Designing a nanobody against a DUF721 protein

The target, a DUF721 domain-containing protein from Thermotogaceae, has this sequence: MKKINEIFDMLSFKDPLFKELKLRSFFQYELSSFLGEALARHCKFLQFKEGVLYLECDDPIWLTEANFMKRKIKDKINELFHQQMVKDIVLRRCKL

The starting nanobody has this sequence: QVKLEESGGGLVQAGGSLRLSCAASGSISNLLDMGWFRQAPGKEREFVADILLDYGKPYYADSVKGRFTIYRDNYKNTVYLQMNSLKPEDTAVYYCNAELKDEAPDYWGQGTQVTVSS

Co-folded model of the target and the binder:
């Protein structure tokens, strides 16, 4: 099975639409490893659109922690892809 | 600060429809989402629906899915709640709510009464 990074690199080189699909797949399946165990339990992928990553946190304490960490998280993701793919991370509270 | 102006409440028979609107004004450059909560007498306030303003992505409580639709205007400072197939249990004061990207607490409207008669 090919590593997901190899597939992502090939697709993003050829088509901007595949860049967004590649990032959405990453957020769906791999983002939790970048958040760390504690944040990943309390903050989930919500949506990615136009360079903005939306996360939803279930508790105000974890929203605050994620806000503190969001620059580091953004930089780490962009370093992985060698591009400024994520422009901003926006956090919202779980309302459901 | 942010001011929220609600309209569109009223009395309607079961099975009927109403449309609520809420317009935000003031310091609105960092609005994240707008939506609606409701509170019936003697009950806790509950979430109804909201929408991420920049993307237009709506979210609904299970009790209203398929009956209520939230949408925004082109300027992303007004939201509408179309309420169809209304039931007596939808009777409540409906409060507009807005959340800013970097701030708590939220902003709230004054509320508008929705009454659904059987």

The target site spans strand residues Leu46, Gln47, Lys49, Tyr54 and Ile89 to Arg93, helix residues Pro60, Leu63, Asn67 and Lys70, and loop residues Lys95 and Leu96. Numbering runs sequentially along each chain, without an antibody scheme. Every structure and outcome here is computed, and nothing is measured.

Each trial makes a substitution in the best design so far. At first that is the starting nanobody, which has no reliable pose on the target, so its contacts are unknown.

Q: Which direction does predicted affinity move with L32N, which puts a polar amide in place of a CDR1 leucine?

A: Downward. The pose stays uncertain, so a cost from losing hydrophobic surface is only a guess.

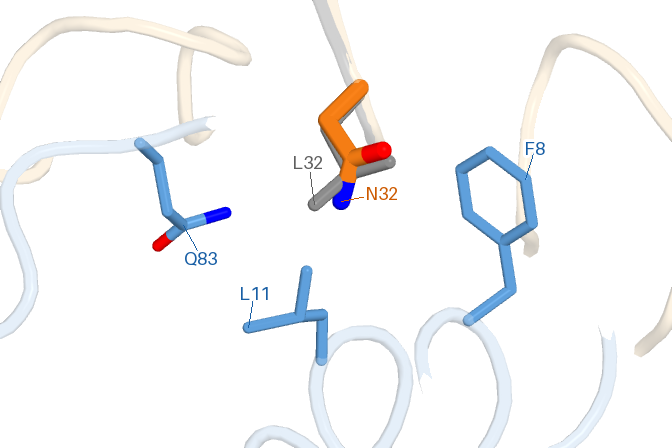
L32N near target Phe8, Leu11 and Gln83, with the old binder overlaid on the new pose, the old side chain gray, the new one orange and target residues blue. In every panel, a dashed line is a polar contact in that particular model; the text goes by what most predictions agree on, which may be fewer bonds.

Q: True or false: D102E, which lengthens an acid in CDR3, would boost predicted affinity.

A: False; it stays about level, and Asp102 remains. Extra reach with the same charge does not settle the pose.

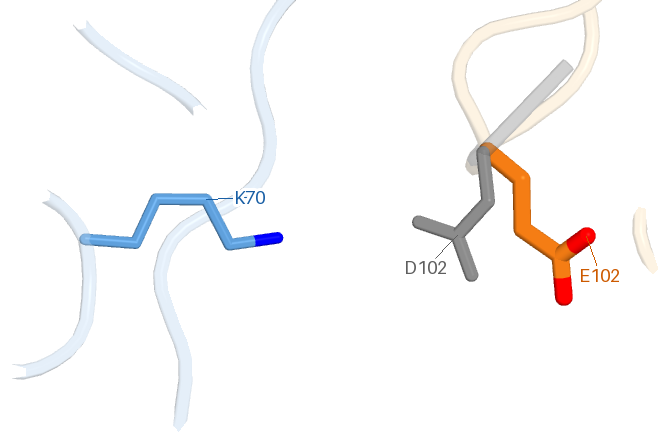
D102E with target Lys70.

Q: How does D50Q, which trades a CDR2 acid for a longer, neutral amide, alter modelled recognition of the target?

A: Recognition worsens. No contacts can be trusted, but a negative charge may be useful against a site so rich in lysine and arginine.

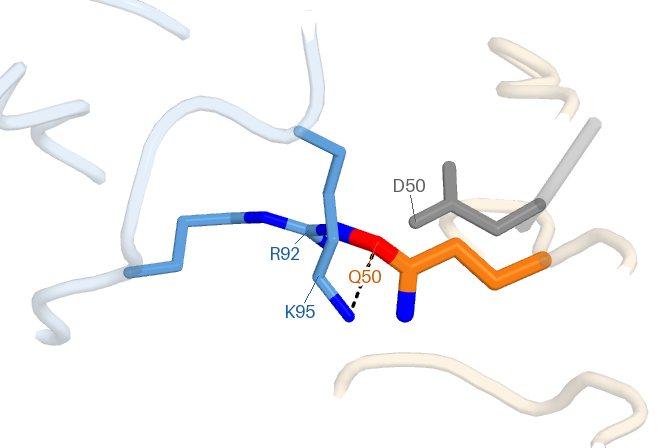
D50Q with target Arg92 and Lys95.

Q: Is E99I, which makes a CDR3 acid hydrophobic, harmful or helpful to predicted binding?

A: Harmful, apparently. Placement remains unclear, though isoleucine can offer neither the charge nor the hydrogen bonds of a glutamate side chain.

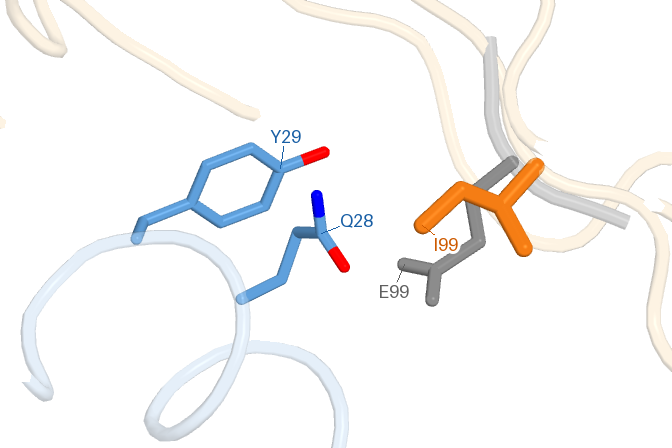
E99I overlaid on the new pose, with target Gln28 and Tyr29.

Q: Tell me plainly whether D54F, which swaps a CDR2 acid for an aromatic ring, helps or harms predicted binding.

A: It harms. With no dependable complex, lost charge cannot be separated from added bulk.

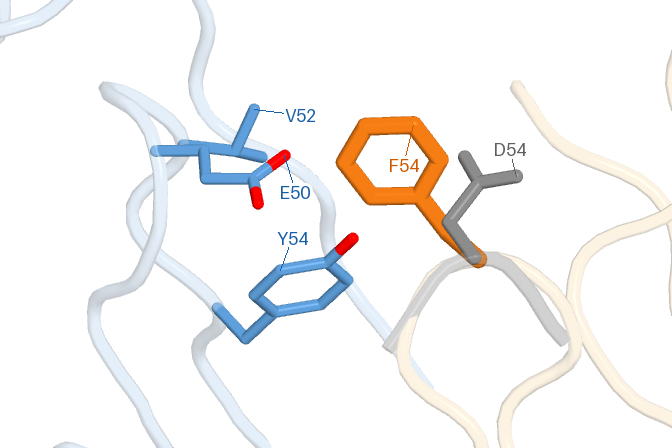
D54F with target Glu50, Val52 and Tyr54.

Q: Which way does computed affinity move with D106S, which leaves a small hydroxyl in place of a CDR3 acid?

A: Downward. The binder is still not firmly placed, and the missing charge is one possible cause.

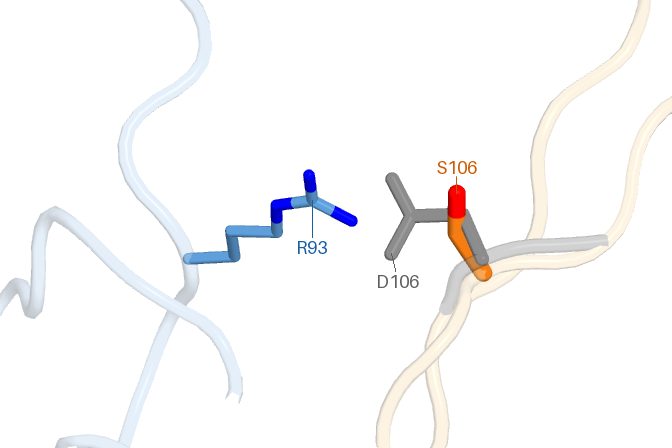
D106S overlaid on the new pose, with target Arg93.

Q: True or false: E99K, which reverses a charge in CDR3, would raise predicted affinity.

A: False; it goes down, again without a clear pose. Isoleucine and lysine both fall short of Glu99, suggesting that the acid matters.

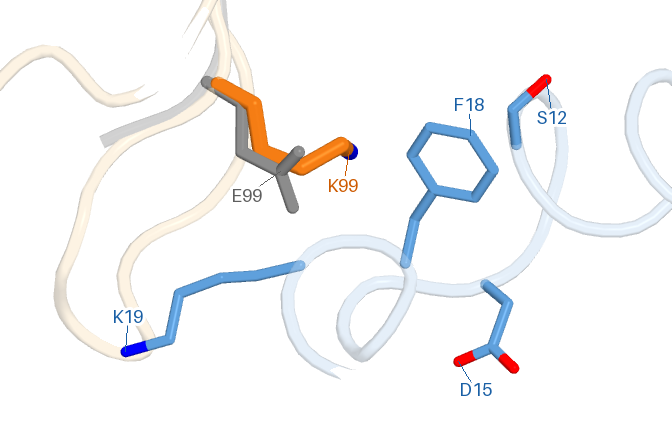
E99K overlaid on the new pose, with target Ser12, Asp15, Phe18 and Lys19.

Q: How does D106Y, which gives this CDR3 position a large aromatic side chain, alter modelled recognition?

A: It worsens, and the pose is unresolved. Small and large neutral replacements both lose ground, pointing to charge more than size.

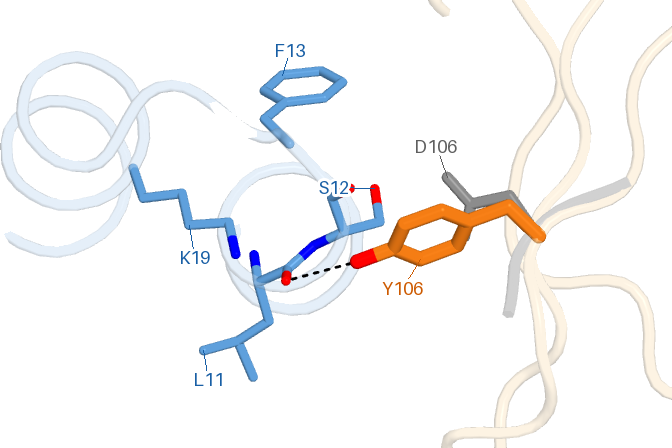
D106Y overlaid on the new pose, with target Leu11, Ser12, Phe13 and Lys19.

Q: Is L52D, which turns a CDR2 leucine into an acid, harmful or helpful to predicted binding?

A: Harmful, apparently. No reliable contacts explain it, but adding negative charge does not pay at every position, even against a basic site.

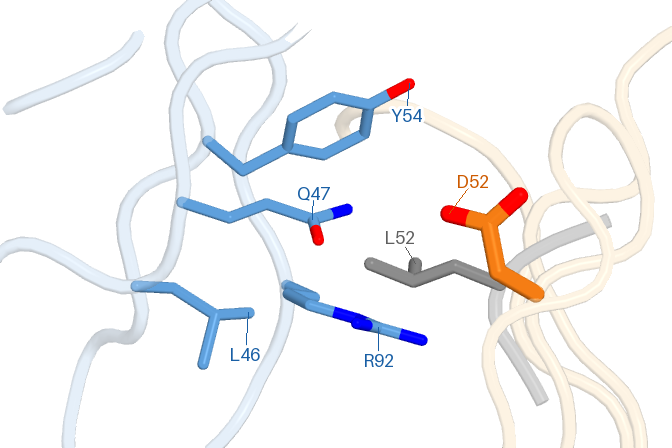
L52D with target Leu46, Gln47, Tyr54 and Arg92.

Q: Plainly, does Y55S, which removes an aromatic ring from CDR2, help or harm predicted binding?

A: It harms. The pose is still doubtful, though serine may simply offer too little nonpolar surface.

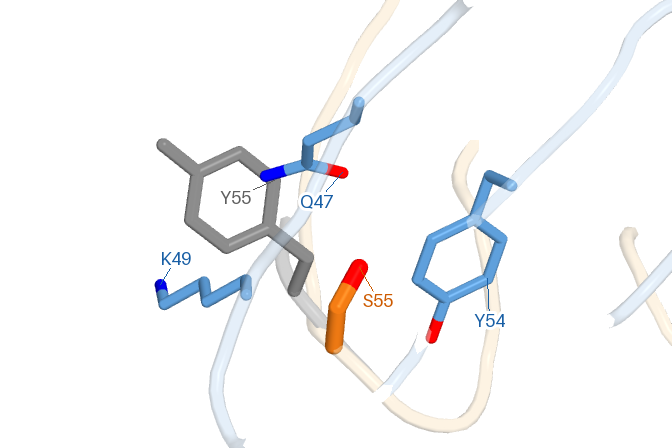
Y55S with target Gln47, Lys49 and Tyr54.

Q: Which direction does predicted affinity take with S29F, which replaces a small CDR1 serine with a bulky ring?

A: Downward, with no trustworthy pose to show why. The starting nanobody remains the best design so far.

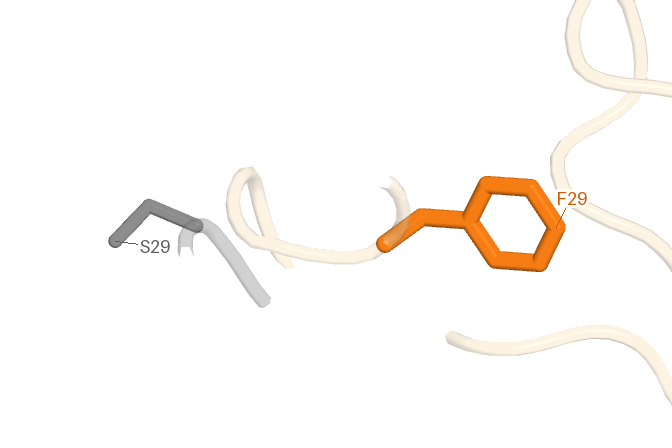
S29F overlaid on the new pose, with no target residue near enough to draw.

Q: True or false: D102N, which turns a CDR3 acid into an amide of similar size, would boost predicted affinity.

A: True, it goes up, and the substitution is carried forward. A credible pose emerges, with binder Asn102 hydrogen bonding to target Lys70. Since glutamate made little difference, the gain may come from shedding the charge or from the amide's ability to donate hydrogen bonds as well as accept them.

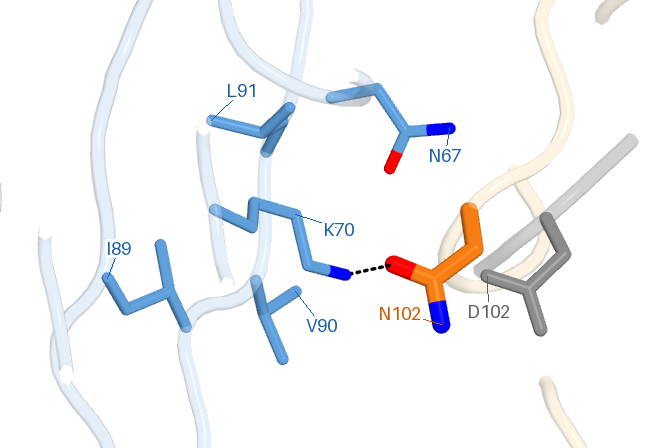
D102N with target Asn67, Lys70, Ile89, Val90 and Leu91.

Q: Binder Tyr55, in CDR2, now rests against target Lys49 and Tyr54. How does Y55I alter modelled recognition?

A: Recognition improves greatly, and Ile55 joins Asn102 in the best design so far. It touches the same two target residues, so new partners do not explain the gain. A compact hydrophobic side chain probably fits better against the tyrosine ring and the lysine's carbon chain.

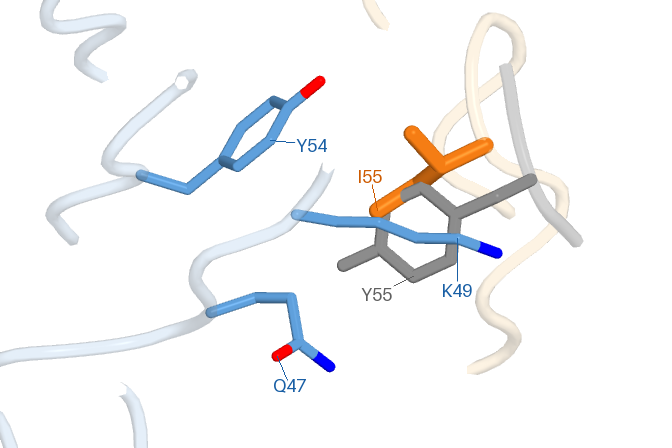
Y55I with target Gln47, Lys49 and Tyr54.

Q: Binder Ile55 lies against target Lys49 and Tyr54. Is I55T harmful or helpful to predicted binding?

A: Harmful, apparently. Threonine keeps both partners, and binder Ala104 even gains a contact with target Pro60. Threonine is branched like isoleucine but smaller and more polar, so branching alone seems insufficient.

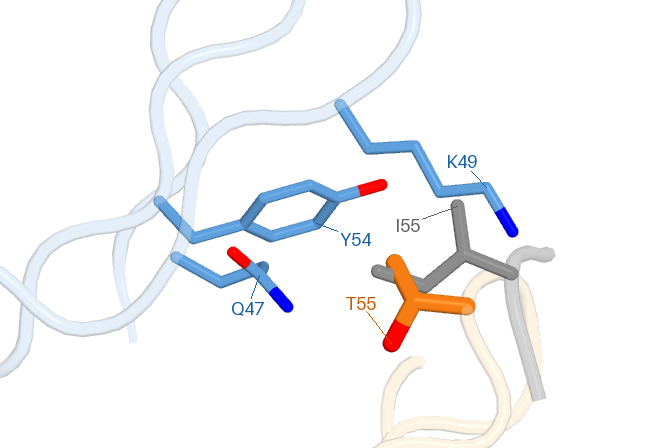
I55T with target Gln47, Lys49 and Tyr54.

Q: Tell me plainly whether I55H, at that same contact with target Lys49 and Tyr54, helps or harms predicted binding.

A: It harms, so Ile55 stays. Histidine retains both neighbours and binder Ala104 reaches target Pro60, but binder Glu99 and Asp106 lose their salt bridges to target Arg93. A polar ring may seat CDR2 differently and shift the wider interface. All the variants here fit a preference for an aliphatic side chain.

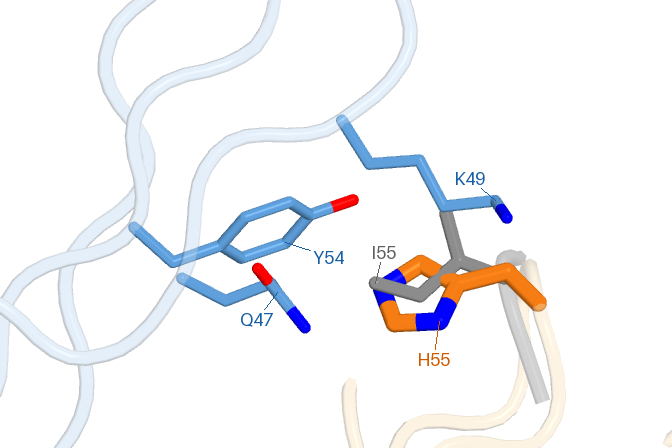
I55H with target Gln47, Lys49 and Tyr54.

Q: Binder Tyr59, in CDR2, leans on target Leu46. Which direction does predicted affinity move with Y59I?

A: Sharply downward, so Tyr59 stays. Ile59 touches target Leu96 instead, and binder Leu52 loses target Tyr54. New contacts from binder Asp50 to target Lys95 and binder Ile55 to target Gln47 do not compensate. The tyrosine's reach and flat face probably help hold CDR2 in position.

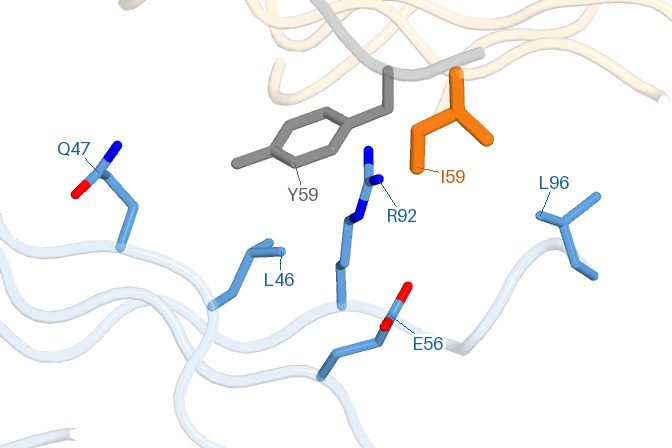
Y59I with target Leu46, Gln47, Glu56, Arg92 and Leu96.

Q: Binder Asp106, in CDR3, forms a salt bridge with target Arg93. True or false: D106E would boost predicted affinity.

A: True, it rises, and Glu106 is kept. The bridge persists and binder Ala104 meets target Pro60, while binder Glu99 gives up its own bridge to Arg93. Unlike serine or tyrosine, glutamate preserves the charge, and its extra length may let the pair form more comfortably. The Pro60 contact also appears in poorer designs, so it is no guarantee of a gain.

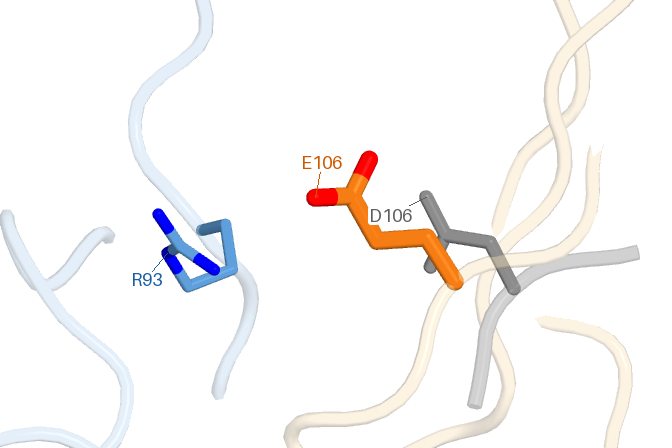
D106E with target Arg93.

Q: Binder Ala104, in CDR3, sits against target Pro60. How does A104V alter modelled recognition?

A: Recognition is essentially unchanged, so Ala104 remains. Valine keeps the Pro60 contact, and a hydrogen bond appears between its backbone and target Arg93. The position seems to tolerate extra bulk without rewarding it.

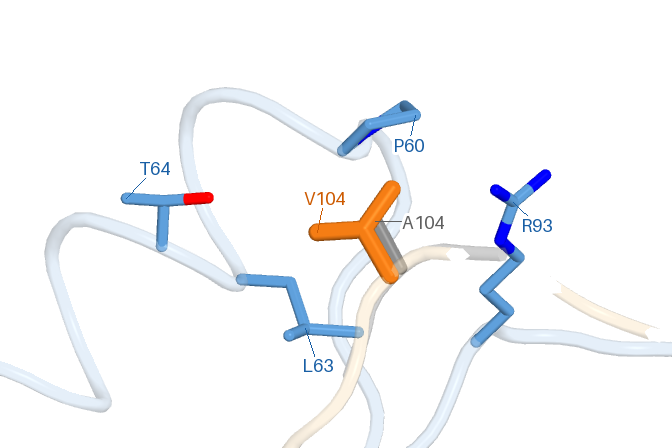
A104V with target Pro60, Leu63, Thr64 and Arg93.

The best design overall carries Y55I/D102N/D106E: QVKLEESGGGLVQAGGSLRLSCAASGSISNLLDMGWFRQAPGKEREFVADILLDIGKPYYADSVKGRFTIYRDNYKNTVYLQMNSLKPEDTAVYYCNAELKNEAPEYWGQGTQVTVSS

It is predicted to bind far better than the starting nanobody, although its modelled interface is only moderately certain.

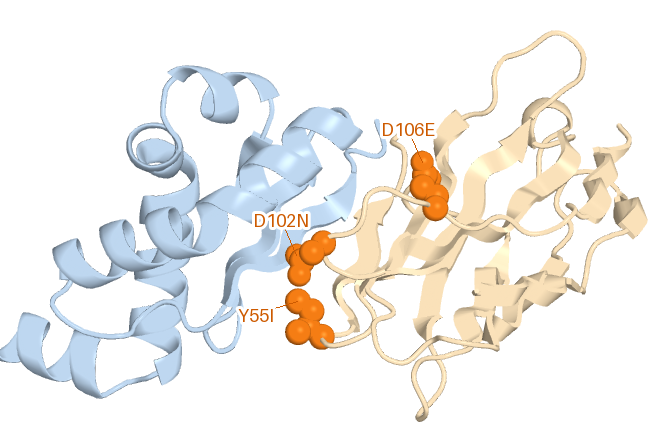
The final complex, with the target pale blue, the binder pale orange and the side chains that differ from the start as orange spheres.

Against this target, the predictions favor acids facing the basic stretch of Arg92, Arg93 and Lys95. In the final model, binder Asp33 and Asp50 each bridge to Arg92 and Lys95, Glu99 bridges to Lys95, and Glu106 pairs with Arg93. Binder position 102 does better with a neutral amide: Asn102 ends up against target Asn67 and hydrogen bonds to the backbone of target Leu91.

The predictions also favor hydrophobic cover over the target's strands. Binder Leu32, Leu52 and Ile55 gather around target Tyr54, with aliphatic Ile55 also meeting target Lys49, while aromatic Tyr59 covers target Leu46. The binder's framework Phe37 and Phe47, never varied, rest on target Lys95, and alanine at binder position 104 suffices against target Pro60.

The changes to avoid, by these predictions, are removing the acids at binder positions 50, 99 and 106, putting polar side chains at 32, 52 or 55, introducing phenylalanine at 29 or 54, and above all trading the ring of Tyr59 for isoleucine.